Minibinder substitutions against a DUF3168 domain-containing protein

A surface rich in glycine and alanine gives a binder few large side chains to grip. This site, on a DUF3168 domain-containing protein from Pseudomonadota, posed that problem, with small residues spread over helices and loops among a few acidic and bulkier hydrophobic groups. All structures and binding effects here were predicted, and they may be mistaken.

Target sequence: MTLEVALTARASADVQLTDAIGAAGGWTRRLTGLPEITFQTVADPRPEHFKGFQPRQTTVQVDVWAATAGEAAALRERCIATFIKADVVEGVRFQRAVIANVRAGAEPEQSGEPQRFREEIARESIDIIFTHTPA

Starting binder, 65 residues: STKDELSRETGFTVESFRRNPDDPNSWTARYRDPRGEQEARWFAATEATAAKYARRYLRVLRARQ

Co-folded model of the target and the binder:
């Protein structure tokens, strides 16, 4: 069972998060609505293959997107509260997660065009280290 | 069909709802709104679960508009 299926299920089970964003783990190629969260695996080192049982540690960047900085901060805290907990879901056992980093910022105006108006889109990036084993 | 049920239940025109060929646990809905063609993706082990996620997501989007 993939980590992505399990994380989607965890987010979808949180009523406060799903009231804000609908179904948790709405993965999209581009933002189609606000508020929204997106996931990106940024580090997934594999243990040595000859060890039979060893927890995996996967670092996932969770981006929260909202129309205002206040909404983004609230959504960030809700994501942390959801994902920091130990849990067993979709065949994955999660230990208590580590919040490795939080970065706040507006959507960068890298295009120099209507993208400047995208500074109205607040973003926060949360690096979460998930320690997990097969359940 | 799943796309027709999603369209009826959400008010969007859902053009397709398919399992992605590159990952058996990944599902994509393609739908239209006033801005044009859009898509969203979910990870789920079954179509029923993925469709539930899609329905909730689209209903929340509809309510905001």
């Amino acid at each position: 069972m993939t980590l992505e299926v399990a994380l989607t299920a965890r987010a979808s089970a949180d009523v406060q998060l799903t009231d804000a964003i609908g179904a948790a783990g709405g993965w999209t190629r581009r933002l189609t609505g606000l508020p929204e969260i997106t996931f990106q695996t940024v580090a997934d080192p594999r243990p040595e293959h000859f060890k039979g049982f060893q927890p995996r540690q996967t670092t996932v960047q969770v981006d929260v997107w909202a129309a205002t900085a206040g909404e983004a901060a609230a959504l960030r805290e809700r994501c942390i509260a959801t994902f920091i907990k130990a849990d067993v879901v979709e065949g994955v056992r999660f230990q208590r997660a580590v919040i490795a980093n939080v970065r706040a910022g507006a959507e960068p105006e890298q295009s120099g065009e209507p993208q400047r108006f995208r500074e109205e889109i607040a973003r926060e990036s949360i690096d979460i280290i998930f320690t997990h084993t097969p359940a | 069909s799943t796309k027709d049920e999603l369209s009826r239940e959400t008010g969007f025109t859902v053009e397709s709802f398919r399992r992605n060929p590159d990952d058996p646990n990944s599902w994509t809905a393609r739908y239209r709104d006033p801005r044009g063609e859009q898509e969203a993706r979910w990870f789920a082990a079954t179509e029923a679960t993925a469709a539930k996620y899609a329905r909730r997501y689209l209903r929340v989007l509809r309510a905001r508009q």

Initially, the binder's third strand laid Phe43 against target Glu4, Val5 and Trp27, while its second helix presented Tyr53, Arg56, Tyr57, Val60 and Arg64. Each trial was made on the best design so far, called the parent sequence.

Computationally, the binder carrying p.Tyr53Gln bound far less favorably than the parent sequence. The tyrosine had rested against target Thr8 and Ser12, whereas the glutamine variant could not be placed reliably. A flexible amide probably made a poor substitute for a broad ring on this helical surface.

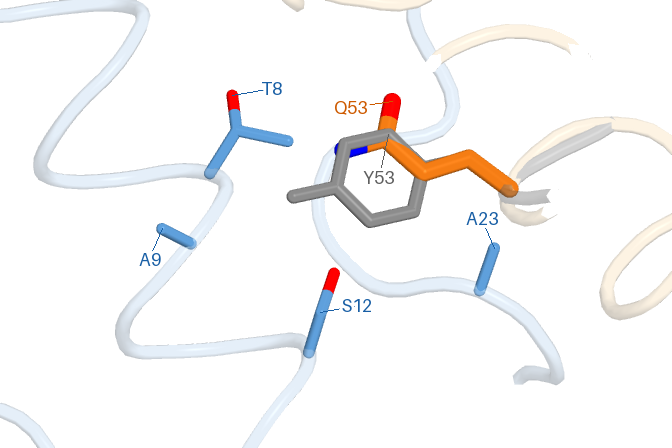
The p.Tyr53Gln variant overlaid on the earlier pose near target Thr8 and Ser12, with the old side chain gray, the new one orange and target residues blue. Dashes in these pictures mark polar contacts in a single prediction; the description keeps to bonds found in a majority of the models.

By the model's reckoning, the p.Arg56Leu variant was a stronger binder than the parent sequence. Arginine had formed a hydrogen bond to target Thr18 and a salt bridge with Asp19. Leucine gave up both but still covered target Gly22 and Ala23, suggesting that a compact nonpolar group suited this patch better than a long charged one. The substitution was carried forward.

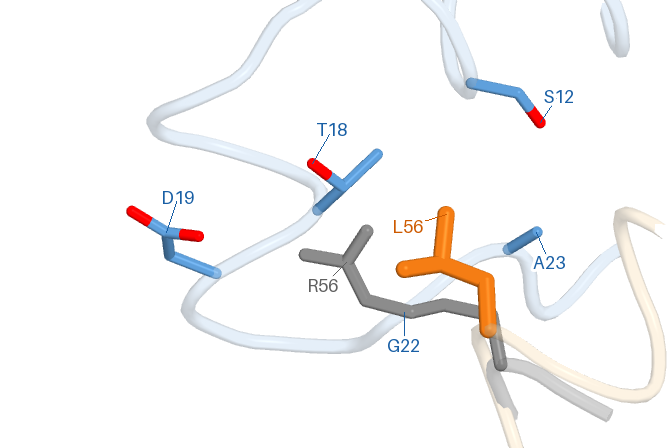
Binder p.Arg56Leu beside target Thr18, Asp19, Gly22 and Ala23.

Bearing p.Glu39Tyr and p.Ala40Phe, the binder was predicted to bind much less strongly. In the third strand, Glu39 had only grazed target Thr32, and Ala40 had made no lasting contact. With two aromatic rings added, no dependable pose emerged, and this trial could not separate their effects.

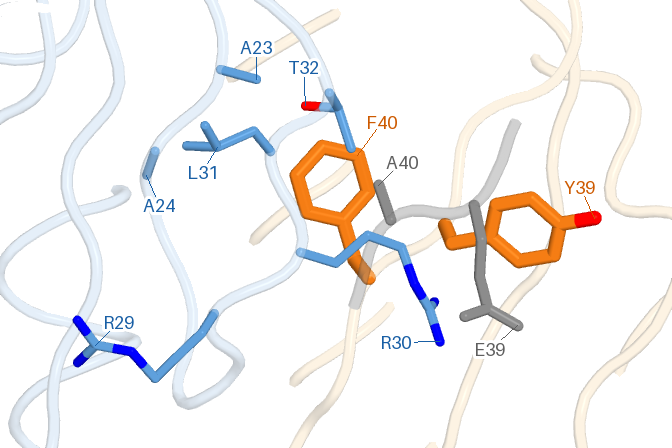
Binder p.Glu39Tyr and p.Ala40Phe with target Ala23, Ala24, Arg30 and Thr32.

For p.Ala45Arg with p.Arg64Leu, the computed effect on binding was highly unfavorable. Loop residue Ala45 had just brushed target Val5, while Arg64 had hydrogen-bonded to the backbone of target Ala20, Leu34 and Pro35. The variant's placement was uncertain. Leucine cannot make those side-chain bonds, though the added bulk and charge at position 45 may also have mattered.

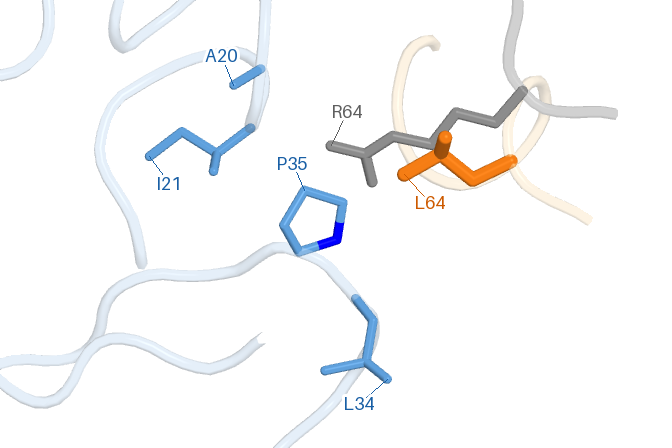
Binder p.Arg64Leu near target Ala20, Leu34 and Pro35.

Had p.Phe43Trp and p.Tyr53Arg been adopted, the target would have been held far more weakly, according to the prediction. Phe43 had lain against target Glu4, Val5 and Trp27, and Tyr53 against Thr8, Ser12 and Ala23. Enlarging one ring while exchanging the other for a charged chain left no credible pose, and either change could have spoiled the fit.

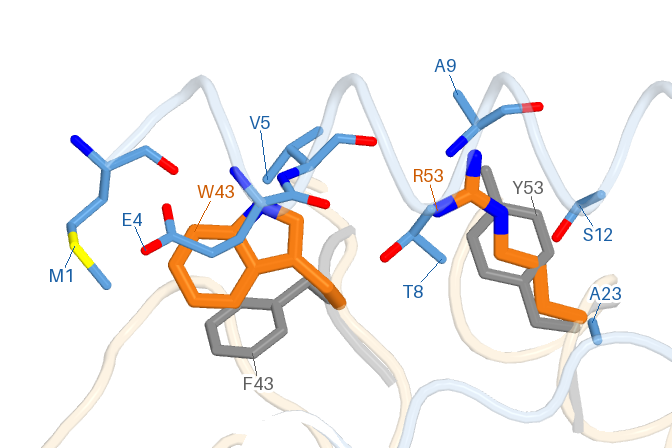
Binder p.Phe43Trp and p.Tyr53Arg overlaid on the earlier pose, with target Glu4, Val5, Thr8 and Ser12.

In the calculations, the binder carrying p.Trp42Arg and p.Leu56Tyr compared very poorly with the parent sequence. Trp42 had skimmed target Ala23, Ala24 and Gly25, next to where Leu56 met Gly22 and Ala23. The variant found no settled position, perhaps because a charge or a larger ring was hard to accommodate against that loop.

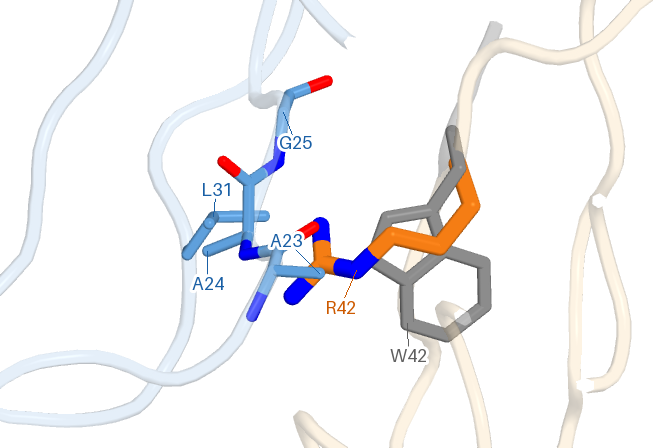
Binder p.Trp42Arg overlaid on the earlier pose, near target Ala23, Ala24 and Gly25.

The model judged the variant with p.Asp23Phe and p.Leu56Trp a much weaker binder than the parent sequence. The binder's Asp23 lay in a loop without steady target contact, so only position 56 altered an existing one. No reliable complex resulted. Tryptophan may have been too large beside target Gly22 and Ala23, although the loop substitution could not be excluded as the cause.

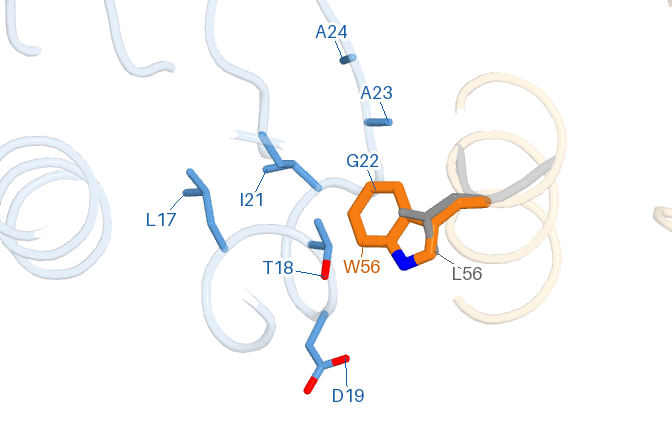
Binder p.Leu56Trp overlaid on the earlier pose, near target Thr18, Gly22 and Ala23.

With p.Arg41Ala and p.Tyr57Arg, the binder was expected to bind far more strongly. Tyr57 had offered one hydrogen bond, to target Glu36. Arginine formed a salt bridge there and hydrogen-bonded to target Thr32 and the backbone of Ile21, Gly33 and Pro35, as suits a positive group with several donors among oxygen acceptors. Arg41 had only grazed the target, whereas Ala41 made a backbone-to-backbone hydrogen bond with its Gly26. Binder Leu61 also gained contact with target Thr32, while Arg64 lost its bond to Pro35. The gain belonged to the pair, and both were carried forward.

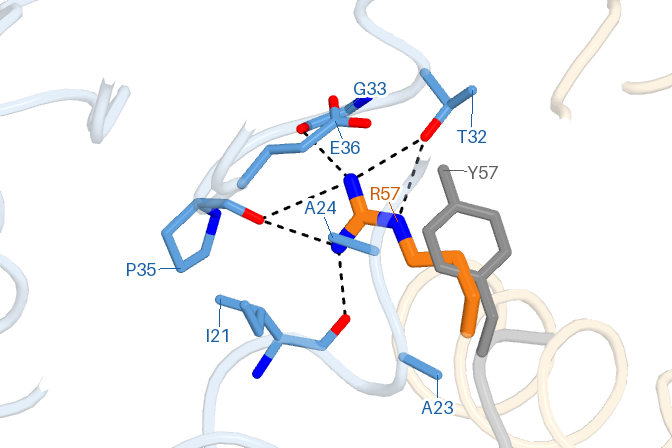
Binder p.Tyr57Arg among target Ile21, Thr32, Gly33, Pro35 and Glu36.

For p.Tyr53Phe, the predicted effect on binding was roughly neutral. Phenylalanine touched target Thr8, Ser12 and Ala23 just as tyrosine had, implying that the ring mattered and the hydroxyl added little. The parent sequence kept its tyrosine.

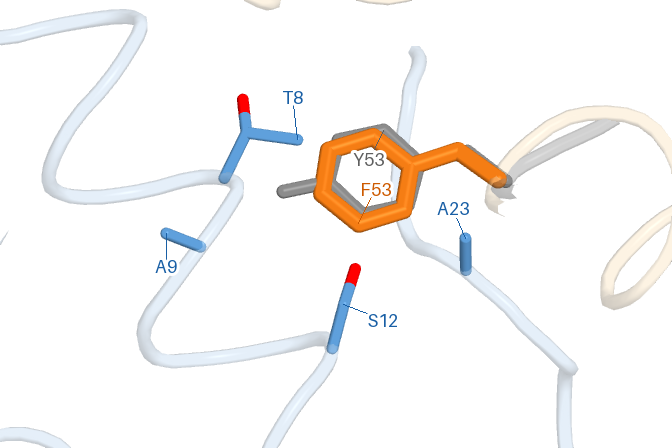
Binder p.Tyr53Phe beside target Thr8, Ser12 and Ala23.

Had p.Glu39Tyr been adopted alone, the modelled hold on the target would have been much weaker. In this parent sequence, Glu39 formed a salt bridge with target Arg30. Tyrosine made no lasting contact, and the binder shifted on the target. Losing the charge pair may have contributed, but the substitution had also accompanied a large drop earlier, when that bridge was absent.

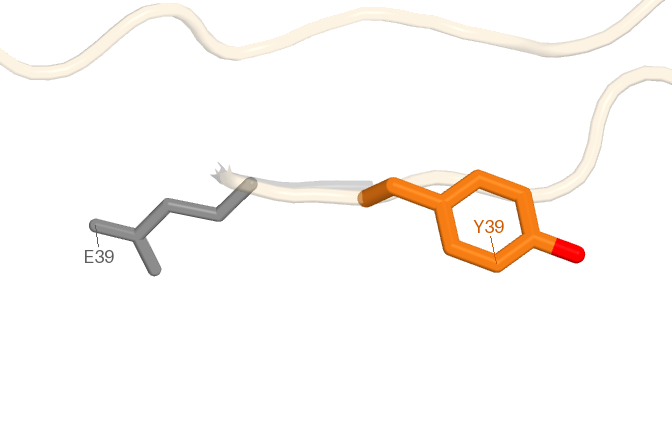
Binder p.Glu39Tyr, with the old binder overlaid on the new pose and no target residue close enough to be drawn.

Computationally, the binder carrying p.Trp42Phe bound far less favorably than the parent sequence. Tryptophan had leaned on target Ala23, and with the smaller ring the binder could not be positioned with confidence. That modest contact hardly explained the loss, so the indole may also have supported the binder's own fold.

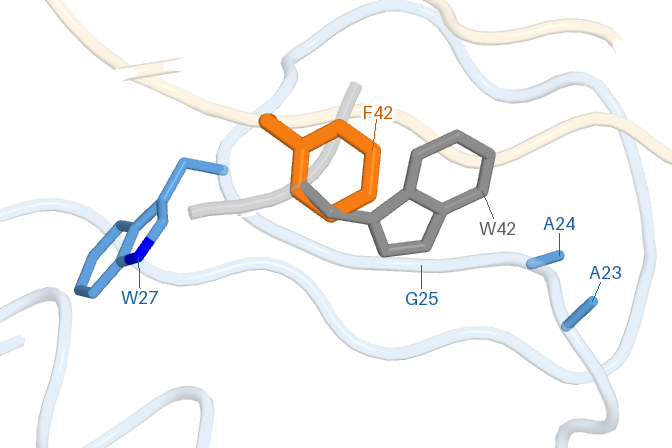
Binder p.Trp42Phe near target Ala23, Gly25 and Trp27.

By the model's reckoning, the variant with p.Asp33Thr and p.Ala41Arg was a stronger binder than the parent sequence. Binder position 33, in a loop, had no steady target contact either way, and the restored Arg41 kept the backbone bond to target Gly26, which therefore did not require alanine. Binder Arg35 lost a hydrogen bond to target Thr32, and Glu39 lost its salt bridge with target Arg30. The contacts did not explain the gain. Both substitutions were carried forward.

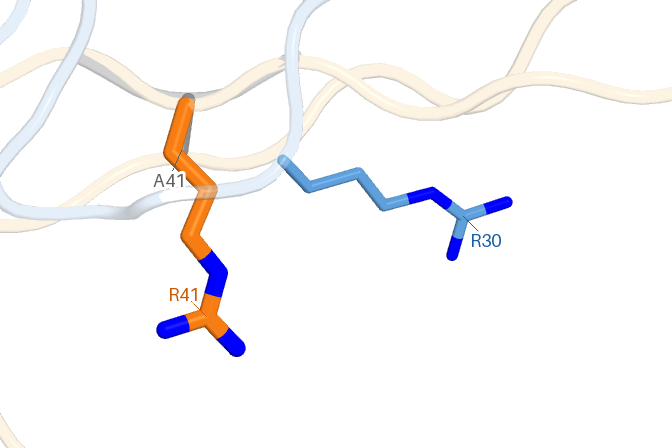
Binder p.Ala41Arg with target Arg30.

Bearing p.Tyr53Trp and p.Leu56Ser, the binder was predicted to bind much less strongly. Tyr53 had covered target Thr8, Ser12 and Ala23, and Leu56 had covered Gly22. The variant had no trustworthy pose. Crowding by the larger ring and the loss of leucine's nonpolar surface were both plausible causes.

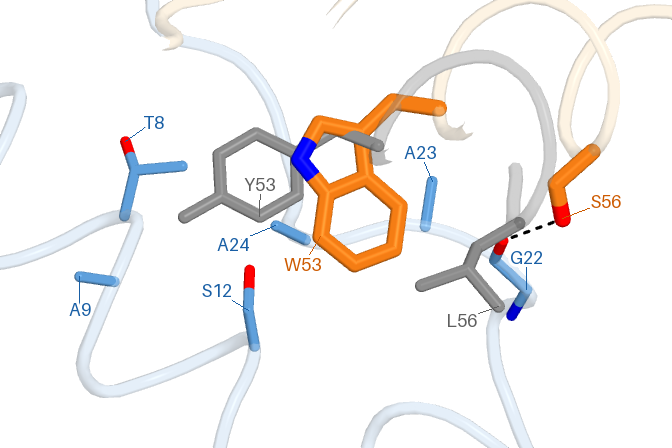
Binder p.Tyr53Trp and p.Leu56Ser near target Thr8, Ser12, Gly22 and Ala23.

The computed effect of p.Arg64Ala was unfavorable for binding. Arg64, near the end of the second helix, had by now only rested against target Pro35, and alanine made no steady contact. The long side chain apparently contributed even without its earlier hydrogen bonds.

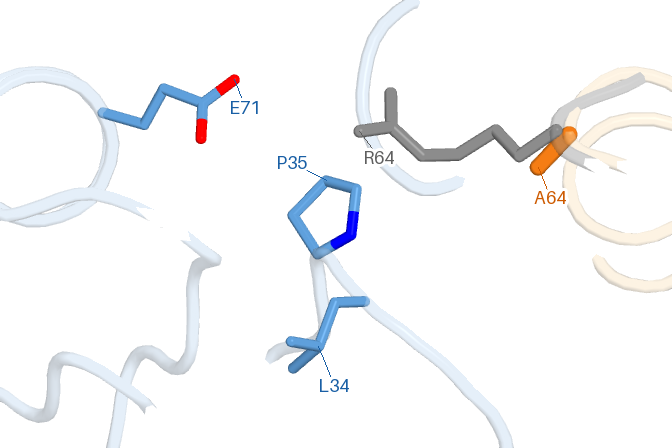
Binder p.Arg64Ala near target Leu34, Pro35 and Glu71.

Had p.Tyr31Glu been adopted, the target was expected to be held far more weakly. Tyr31, in the binder's second strand, had made only glancing contact with target Thr32, yet the glutamate variant yielded no convincing complex. So slight a contact did not account for this, and replacing a ring with a charge may have disturbed the binder's own packing.

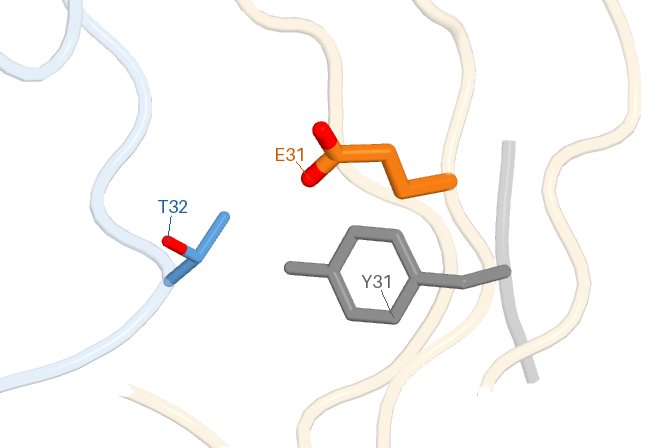
Binder p.Tyr31Glu beside target Thr32.

As modelled, the binder carrying p.Ala44Val and p.Arg64Gln bound much less favorably than the parent sequence. Loop residue Ala44 had grazed target Val5, Arg64 had met target Pro35, and the variant's pose was unresolved. Because alanine at position 64 had cost less, suspicion fell partly on the branched valine, which was not tested alone.

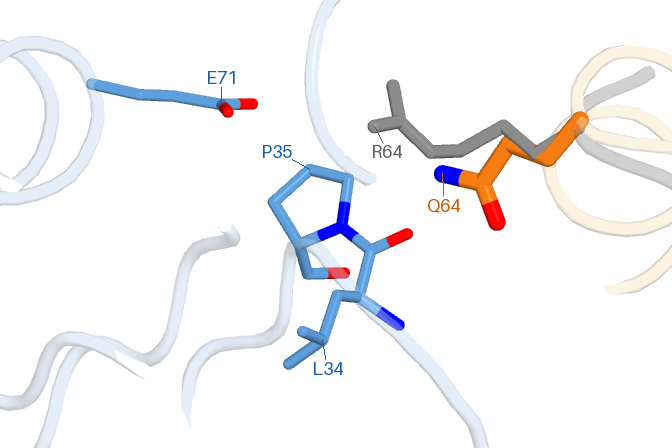
Binder p.Arg64Gln overlaid on the earlier pose, near target Leu34, Pro35 and Glu71.

The model rated the variant with p.Glu39Asn and p.Ala44Val a far weaker binder than the parent sequence. Glu39 and Ala44 had only brushed target Thr32 and Val5, respectively, but again no reliable pose was found. Valine at position 44 was common to this trial and the previous one, which hinted at limited room there, though the asparagine could also have been responsible.

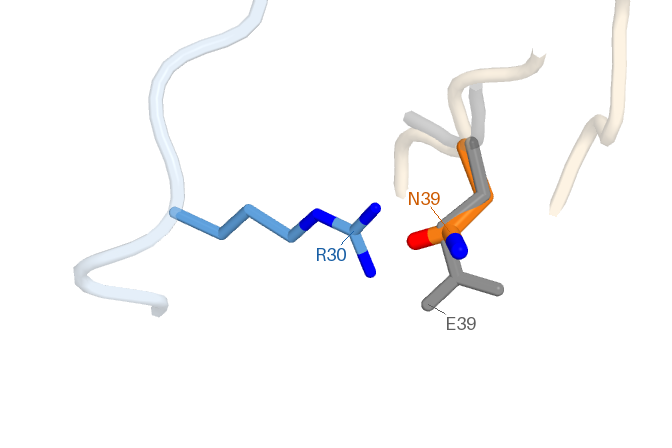
Binder p.Glu39Asn overlaid on the earlier pose, with target Arg30.

Bearing p.Asn25Leu, the binder was computed to bind much less strongly. Loop residue Asn25 had touched target Val5, and leucine kept that contact while adding target Met1. The contacts gave no reason for the drop. Asparagine often stabilizes turns, so the loop's shape may have suffered.

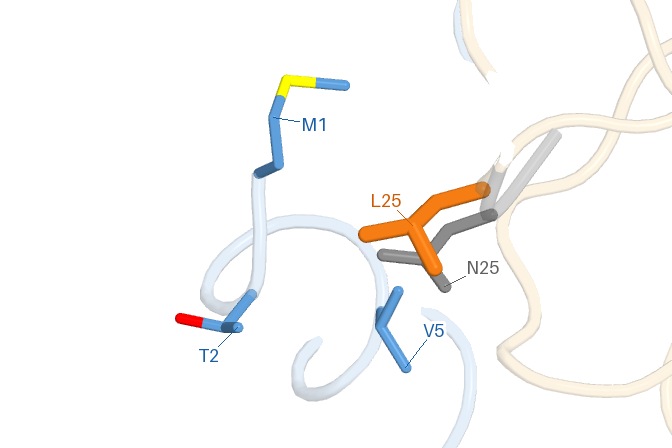
Binder p.Asn25Leu near target Met1, Thr2 and Val5.

The best design overall carried p.Asp33Thr, p.Arg56Leu and p.Tyr57Arg, with position 41 back at its original arginine. It was predicted to bind far better than the starting design, with a confidently modelled interface.

Final binder: STKDELSRETGFTVESFRRNPDDPNSWTARYRTPRGEQEARWFAATEATAAKYARLRLRVLRARQ

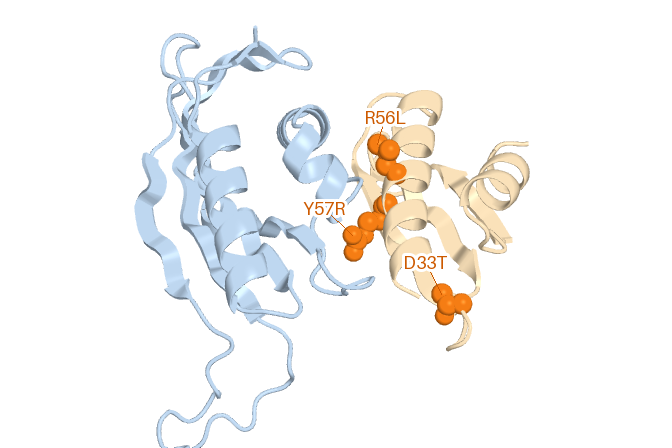
The whole final complex, with the target pale blue, the binder pale orange and side chains that differ from the start as orange spheres.

For this target, the predictions favored a binder helix that covered small residues with nonpolar groups and supplied a positive charge near exposed backbone. That meant tyrosine or phenylalanine at position 53 over target Thr8, Ser12 and Ala23, leucine at 56 over Gly22, and arginine at 57 reaching Glu36 and nearby backbone, although that arginine was introduced only in a pair. Binder Val60, Leu61 and Arg64 continued this face across target Ile21, Thr32, Gly33 and Pro35. In the third strand, Phe43 met target Glu4, Val5 and Trp27, and the backbone at position 41 bonded to target Gly26.

The predictions also favored keeping the binder's Asn25, Tyr31, Glu39 and Trp42 despite their sparse contacts, and argued against glutamine at 53 or alanine at 64. Larger rings at 43, 53 and 56, serine at 56 and valine at 44 appeared only in poorly scoring pairs, so the case against each was weaker.